Engineer: A phenylalanine at the end of a helix stands out in this site, near a cluster of arginines. The target is a tetracycline repressor TetR C-terminal domain-containing protein from Pseudonocardiaceae: MKPGSDPVSPELREGIALLAAYLLSSGRRLLEETPGYALYRLLEGARRALELLETAGEATPDLVAVRSQLDGVVFGPPADRDFATLLDNLCAGLVTALTQPDTAAEPAP

The starting antibody Fv, numbered sequentially along each chain, is: VH: EVQLQQSGAELVRPGASVKLSCTASGFTLKKYEIHWVKQRPEQGLEWIGRIYAKSNNRRYAPKFQDKATITADTSSNTAYLQLSSLTSEDTAVYYCTRVYRPATGEFDYWGQGTTLTVSS VL: DIQMTQTTSSLSASLGDRVTISCRASQDIMNLLNWYQQKPDGTVKLLIYYTKRLDSGVPSRFSGSGSGTDYSLTISNLEQEDIATYFCQQFLGTPYTFGGGTKLEIK

A model of the two together, with the target as the first chain:
Amino acid sequence: MKPGSDPVSPELREGIALLAAYLLSSGRRLLEETPGYALYRLLEGARRALELLETAGEATPDLVAVRSQLDGVVFGPPADRDFATLLDNLCAGLVTALTQPDTAAEPAP
Amino acid sequence: EVQLQQSGAELVRPGASVKLSCTASGFTLKKYEIHWVKQRPEQGLEWIGRIYAKSNNRRYAPKFQDKATITADTSSNTAYLQLSSLTSEDTAVYYCTRVYRPATGEFDYWGQGTTLTVSS
Amino acid sequence: DIQMTQTTSSLSASLGDRVTISCRASQDIMNLLNWYQQKPDGTVKLLIYYTKRLDSGVPSRFSGSGSGTDYSLTISNLEQEDIATYFCQQFLGTPYTFGGGTKLEIK
Repeated sequence: MKPGSDPVSPELREGIALLAAYLLSSGRRLLEETPGYALYRLLEGARRALELLETAGEATPDLVAVRSQLDGVVFGPPADRDFATLLDNLCAGLVTALTQPDTAAEPAP
Repeated sequence: EVQLQQSGAELVRPGASVKLSCTASGFTLKKYEIHWVKQRPEQGLEWIGRIYAKSNNRRYAPKFQDKATITADTSSNTAYLQLSSLTSEDTAVYYCTRVYRPATGEFDYWGQGTTLTVSS
Repeated sequence: DIQMTQTTSSLSASLGDRVTISCRASQDIMNLLNWYQQKPDGTVKLLIYYTKRLDSGVPSRFSGSGSGTDYSLTISNLEQEDIATYFCQQFLGTPYTFGGGTKLEIK
């Protein structure tokens, strides 16, 4: 731990470790799984990361919006869609959320 | 309406082979993984394997690697399970099912099941 | 292989009761757990996916909970049509595995 930083809560530490386990397990499975599933596992990984921020009380409204879009992709009907445009929009939304200087974290409704 | 219609009951002798069918309606089979599951009262539900017909990608549980062959005919929207060298251990109900969401892996629709009886 | 255990193989309850069916995984399955209902005629139906999300058309008296290795299916206000066997299933890795099932009977 660097001097001057707040300690990470046990709950957040566990959540980050479980996210790493999810990503490693997904990678191992993708060596043997149906091609194309990698995209959905990466989207679920991103969704889990943003969910951790919300649980920790650190998610801004813009970050919650990105997580909500990810919910719609991960839990919605599978569909033929323009994934390049979807990913570009998600990345742009995330970048915008992370570069807002005065954004305060609020609990999701 | 989404349906998986399975072939009828089979009575076969030990040592024979059998091919069970599973025809999809209401969706295009090659866009989804089709899985096969075996059920015996004392063994419960056992995953046999699956096929993704779009890429002809197949995987089997190790227990079934030398017993089962899963294929698909995309022109007839039908998946098949072939079982070889039949024994009394193969007497069971066999289900086909599909995975709907890749991230959550749920089997959202199941065929009605095909009863296979292997008797001497 | 990931072992899925439902220690209660059968149970009886009265109409209107709340019933909880347990499922334990041999390792953390990261909420990748689904629940199925098998009616006496053999018909299998998805109830819950991703631990707690109800499938379309499933009555709200069904709910799921859990994390890590321990998961539960709860049926509130038990009805006659709930006579069935309930299975959990993990989707973390192949071979995909099911719990042994819990047969529910109503008195």

Analyst: That is target Phe75. Every structure and effect here is computed, and none is measured.

Engineer: What about heavy Gly105Ser with light Met30Leu and Pro95Leu? Only Met30 makes steady contact, against target Ala21 and Tyr22 and through its backbone to Arg48.

Analyst: The variant is predicted to bind more weakly. Leu30 reaches target Leu18, but heavy Glu33 and light Tyr96 lose hydrogen bonds. Removing a proline may disturb the light CDR3 loop.

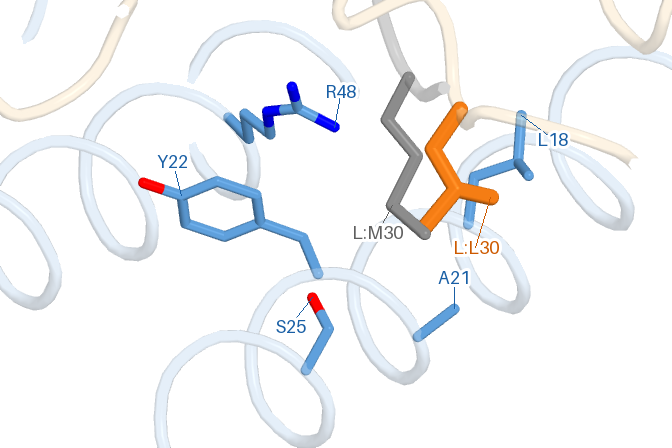
Light Met30Leu near target Leu18, Ala21 and Tyr22, with the old side chain gray, the new orange and the target blue. Here and below, any dashes link polar atoms that lie close in one sampled model; the description keeps to bonds found in a majority of the models.

Engineer: And heavy Ser55Glu with Gly105Ser? Neither original residue holds the target.

Analyst: That is expected to reduce affinity. The new side chains only graze the surface, while heavy Arg101 loses its bond to target Gly76 and heavy Thr104 leaves Phe75, suggesting a less settled heavy CDR3.

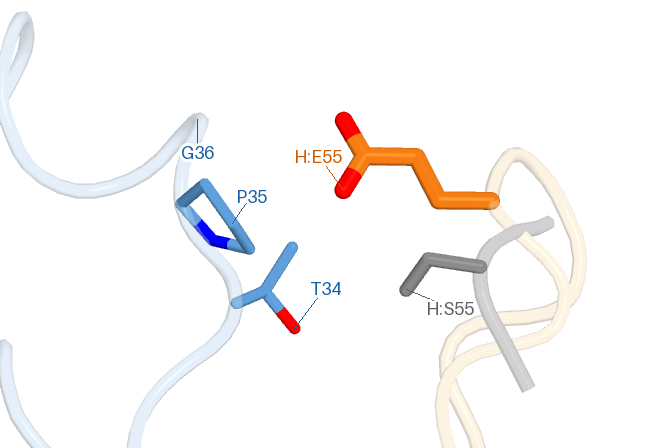
Heavy Ser55Glu beside target Thr34, Pro35 and Gly36.

Engineer: Take heavy Pro102Tyr with light Arg53Gln, Phe91Tyr and Thr94Ala. In order, the originals lie against target Tyr37 and Tyr40, rest on Phe75, bond to Arg29 by backbone, and brush Glu32.

Analyst: Predicted binding is far weaker, with no reliable pose. Tyrosine may be too bulky for the proline's place, though any of the substitutions could contribute.

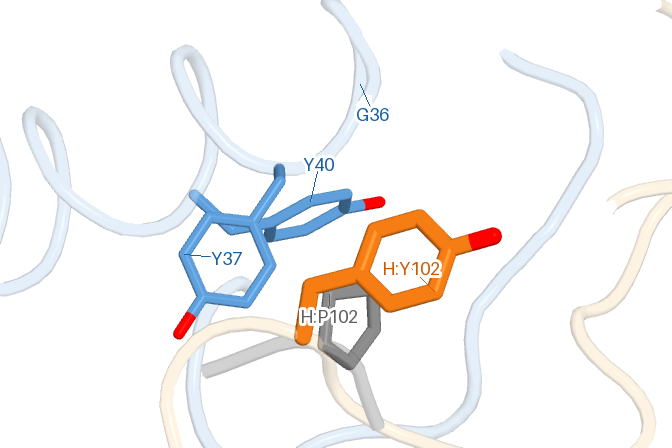
Heavy Pro102Tyr with target Gly36, Tyr37 and Tyr40.

Engineer: How about heavy Glu33Gln and Tyr100Ile with light Arg53Phe? Glu33 hydrogen-bonds to target Thr34 and Tyr37, Tyr100 covers Pro77 and Pro78, and Arg53 meets Phe75.

Analyst: They are expected to reduce affinity sharply, leaving the complex uncertain. Losing a charged hydrogen-bond acceptor, or a flat ring against prolines, could each be costly.

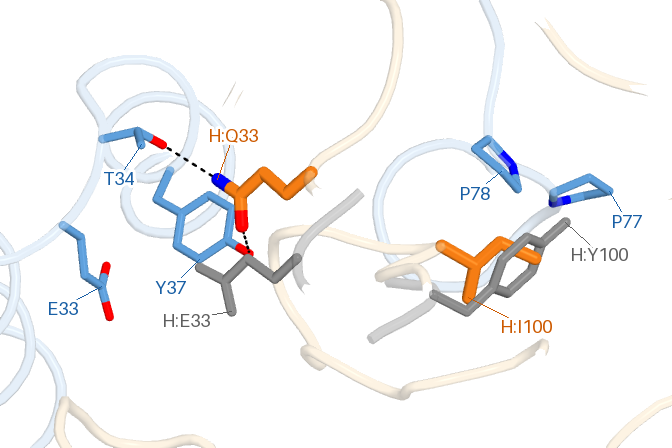
Heavy Glu33Gln and Tyr100Ile near target Thr34, Tyr37, Pro77 and Pro78.

Engineer: Consider heavy Tyr52His and Ser55Glu with light Leu32Glu and Asp55Gln. Tyr52 rests on target Thr34, Leu32 skims Tyr22 and Arg48, and the others make no lasting contact.

Analyst: This variant is predicted to bind more tightly and becomes the best design so far. The pose shifts, and light Glu32 forms salt bridges with target Arg29 and Arg41 and a hydrogen bond to Ser25. Heavy His52 and Glu55 both meet Thr34. An acid among arginines is a plausible reason, though it is not isolated.

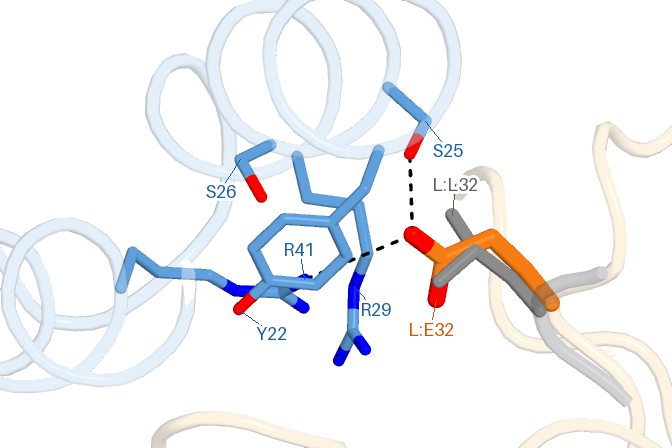
Light Leu32Glu among target Ser25, Arg29 and Arg41.

Engineer: From there, what of heavy Lys31His and Pro102Glu with light Arg53Gln? Lys31 now grazes target Asp80, and Pro102 keeps its tyrosines. Arg53 pairs with target Glu51, close to the like charges of Arg47 and Arg48.

Analyst: The combination is predicted to impair binding severely, and no dependable pose emerges. A charge against aromatic rings may cost more than any relief of repulsion gains.

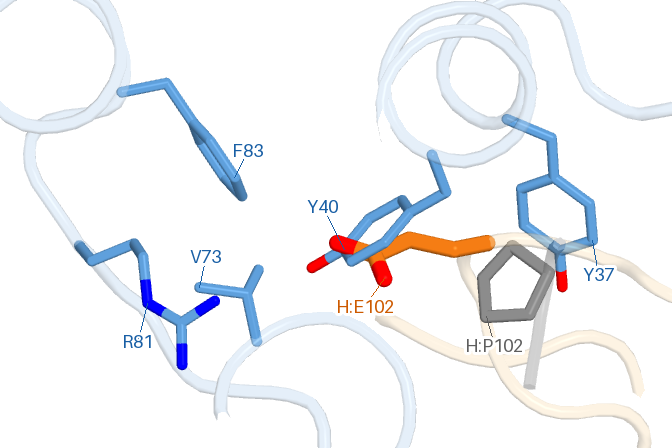
Heavy Pro102Glu near target Tyr37 and Tyr40, laid onto the earlier design's pose.

Engineer: Suppose heavy Pro102Arg comes with light Glu32Gly and Thr94Leu. Pro102 has its tyrosine contacts, light Glu32 its salt bridges, and Thr94 hydrogen-bonds to target Glu32.

Analyst: Expected affinity falls steeply, and the placement is unresolved. Glycine and leucine cannot make those side-chain bonds, and arginine may fit poorly where a compact ring sits.

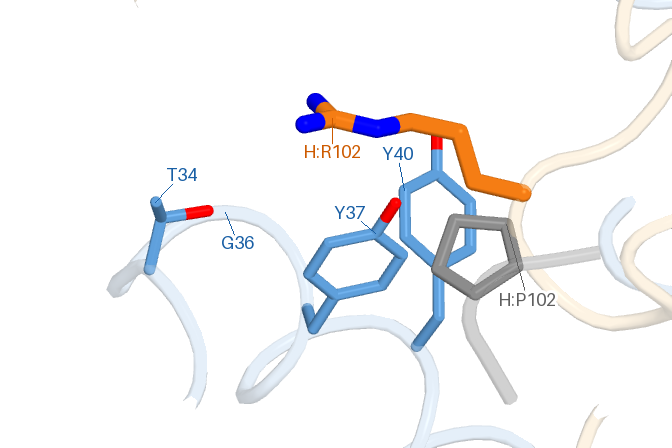
Heavy Pro102Arg beside target Thr34, Tyr37 and Tyr40.

Engineer: What about heavy Tyr32Val, His52Thr, Glu55Asp and Pro102Gln? Tyr32 leans on target Pro78, His52 and Glu55 on Thr34, and Pro102 on the tyrosines.

Analyst: The variant is predicted to bind far more weakly, without a trustworthy pose. Shorter side chains may fall short of the target, and glutamine gives up proline's rigidity.

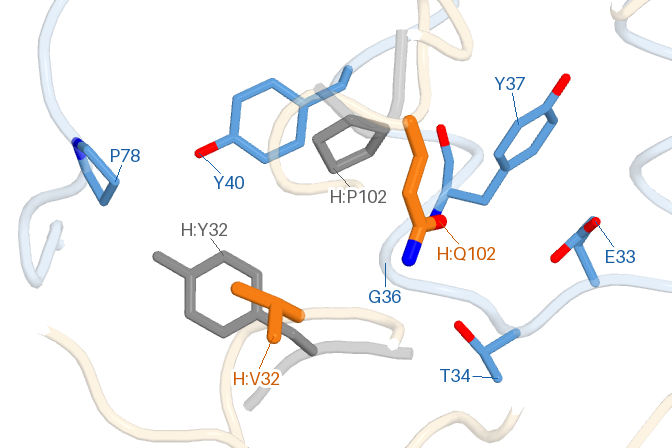
Heavy Pro102Gln and Tyr32Val with target Tyr37, Tyr40 and Pro78.

Engineer: And heavy Arg59Ser and Tyr100Glu with light Tyr50Leu? Arg59 brushes target Leu31 and Glu32, Tyr100 covers Pro77 and Pro78, and Tyr50 lies against Tyr22 and hydrogen-bonds to Arg48.

Analyst: These are predicted to impair binding. Ser59 loses touch, while Glu100 and Leu50 make only glancing contact. The tyrosines probably supply broad surfaces that their replacements lack.

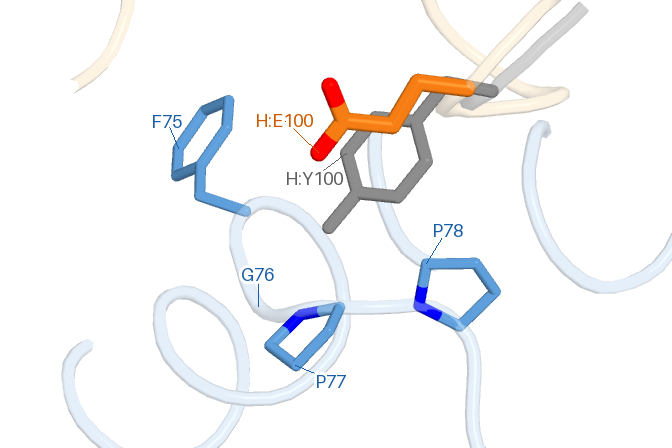
Heavy Tyr100Glu near target Pro77 and Pro78.

Engineer: How does heavy Pro102Tyr fare with light Glu32Gln? The proline sits against target Tyr37 and Tyr40, and the glutamate engages Ser25, Arg29 and Arg41.

Analyst: A large drop in affinity is expected, with no credible arrangement. Glutamine cannot form salt bridges, and every variant replacing Pro102 has lost its pose, though always alongside other substitutions.

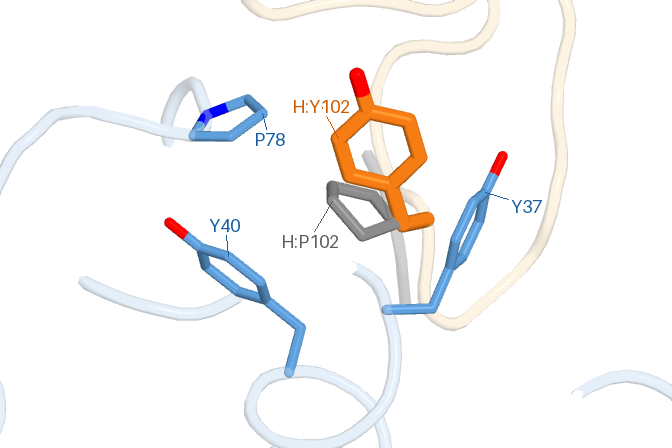
Heavy Pro102Tyr with target Tyr37, Tyr40 and Pro78.

Engineer: Take heavy Gly105Ser with light Met30Leu. Gly105 now skims target Arg29, and Met30 rests on Ala21, Leu24 and Ser25.

Analyst: The pair is expected to enhance affinity, and the best design so far takes both. Leu30 settles against target Leu18, Ala21 and Tyr22, a patch that may suit its branched, nonpolar shape, and its backbone bonds to Arg48. Ser105 has no steady partner, but heavy Arg101 regains its bonds to the backbone of Phe75 and Gly76. Unlike the first variant, this one keeps light Pro95 and has a different background, and either could explain the reversal.

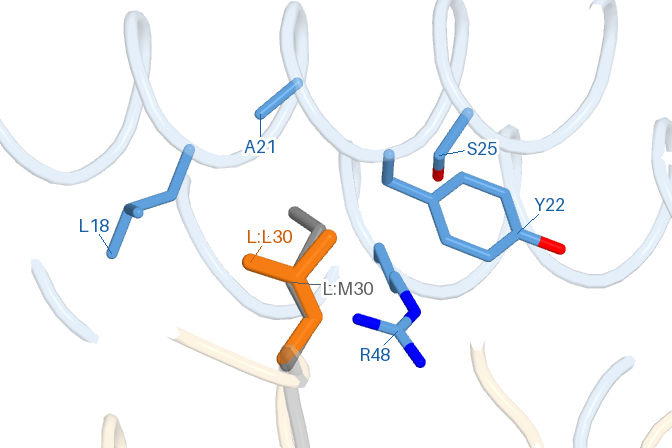
Light Met30Leu with target Leu18, Ala21, Tyr22 and Arg48.

Engineer: What of heavy Asn57Ser with light Lys52Ser and Leu92Ala? Asn57 touches target Pro35, Lys52 has no regular partner, and Leu92 meets Ser25.

Analyst: Predicted affinity is essentially unchanged, so they are not kept. Ser57 and Ala92 make only faint contact. Light Glu32 trades target Arg48 for Arg29, so gains and losses may cancel.

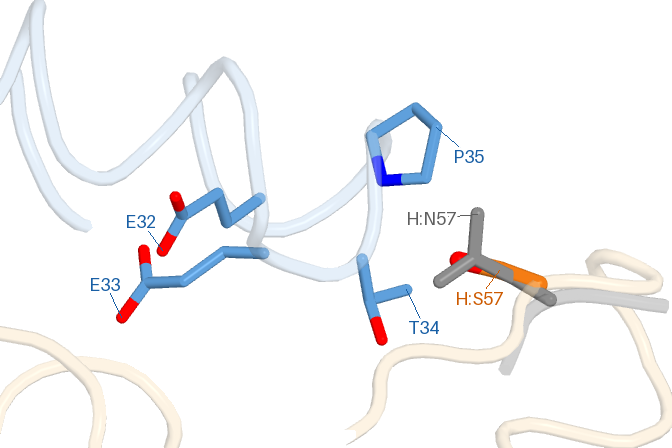
Heavy Asn57Ser near target Glu33, Thr34 and Pro35.

Engineer: And heavy Glu55Tyr with light Tyr49Leu? Glu55 lies against target Thr34 and bonds to the backbone of Gly36, while the framework's Tyr49 grazes Phe75.

Analyst: That is predicted to impair binding greatly. Tyr55 keeps Thr34 but loses the backbone bond, and Leu49 makes no steady contact. Heavy Glu33 also loses its bond to Thr34, and heavy Thr104 leaves Phe75. Glutamate may suit this spot because a carboxylate readily accepts a backbone hydrogen bond.

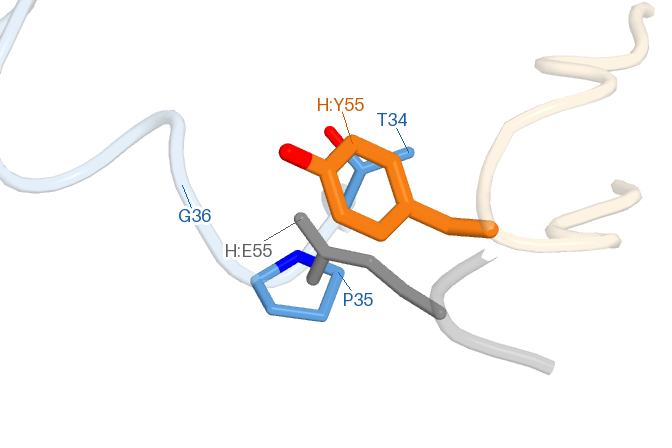
Heavy Glu55Tyr beside target Thr34, Pro35 and Gly36.

Engineer: Consider heavy Leu29Ile, Asn57Ser and Arg58Ile. Only Asn57 has a steady contact, with target Pro35.

Analyst: They are predicted to improve binding, and all carry forward. Ser57 merely brushes target Glu33, Thr34 and Pro35, and neither isoleucine engages the target. The contacts do not explain this gain.

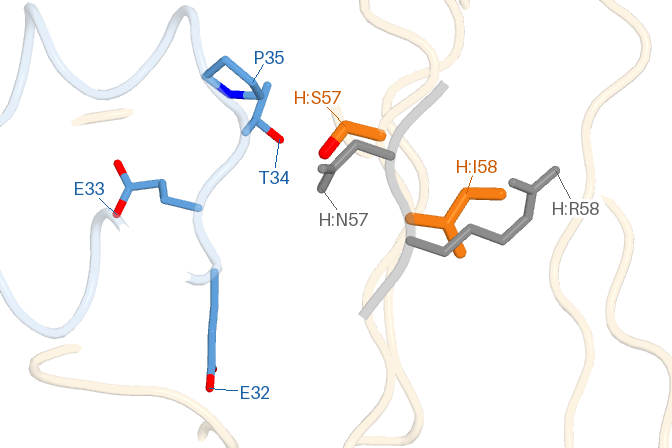
Heavy Asn57Ser and Arg58Ile near target Glu33, Thr34 and Pro35.

Engineer: What about heavy Ser57Asn with light Phe91Leu and Leu92Ser? Ser57 skims that target loop, Phe91 bonds by backbone to Arg29, and Leu92 rests on Ser25.

Analyst: Weaker binding is predicted. Asn57 recovers Pro35 and Leu91 keeps the backbone bond, but Ser92 makes little contact, and heavy Ser105 loses a hydrogen bond it now has with target Arg29. Smaller light CDR3 side chains may support this region less well.

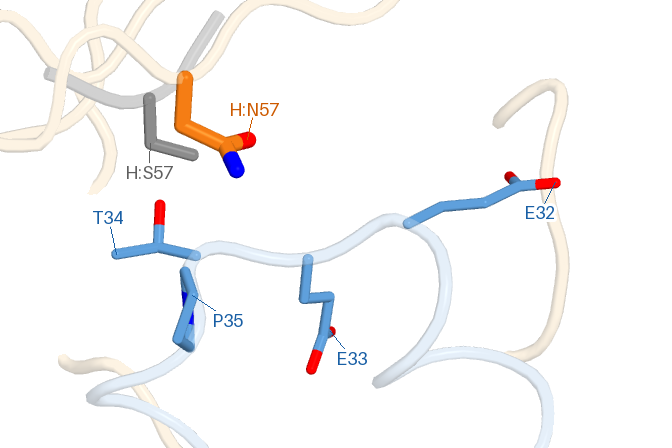
Heavy Ser57Asn with target Glu33, Thr34 and Pro35.

Engineer: Which design comes out best overall?

Analyst: It carries heavy Leu29Ile, Tyr52His, Ser55Glu, Asn57Ser, Arg58Ile and Gly105Ser, with light Met30Leu, Leu32Glu and Asp55Gln. It is predicted, with a confident interface, to bind far more tightly than the start: VH: EVQLQQSGAELVRPGASVKLSCTASGFTIKKYEIHWVKQRPEQGLEWIGRIHAKENSIRYAPKFQDKATITADTSSNTAYLQLSSLTSEDTAVYYCTRVYRPATSEFDYWGQGTTLTVSS VL: DIQMTQTTSSLSASLGDRVTISCRASQDILNELNWYQQKPDGTVKLLIYYTKRLQSGVPSRFSGSGSGTDYSLTISNLEQEDIATYFCQQFLGTPYTFGGGTKLEIK

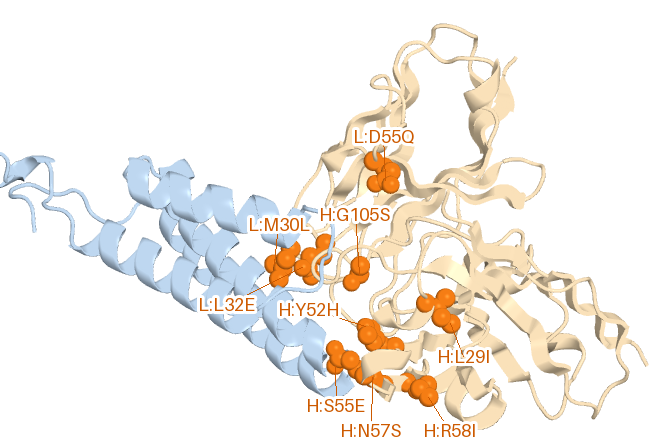
The final complex, with the target pale blue, the binder pale orange and side chains that differ from the start as orange spheres.

Engineer: So what does this target want from a binder?

Analyst: The predictions favor an acid at light 32 facing target Arg41 and Arg48, and leucine at light 30 against Ala21 and Tyr22. They favor tyrosine at light 50 for Glu44, Arg47, Arg48 and Phe75, with heavy Arg101 also holding Phe75. Heavy 102 suits a compact proline against target Tyr37 and Tyr40, and heavy 100 an aromatic ring over Pro77 and Pro78. Glutamates at heavy 33 and 55 supply hydrogen bonds to target Thr34 and Gly36.

They disfavor bulky or polar replacements for heavy Pro102, neutralizing those acids, and giving up those tyrosines. Because the substitutions come in groups, each single-position preference remains an inference.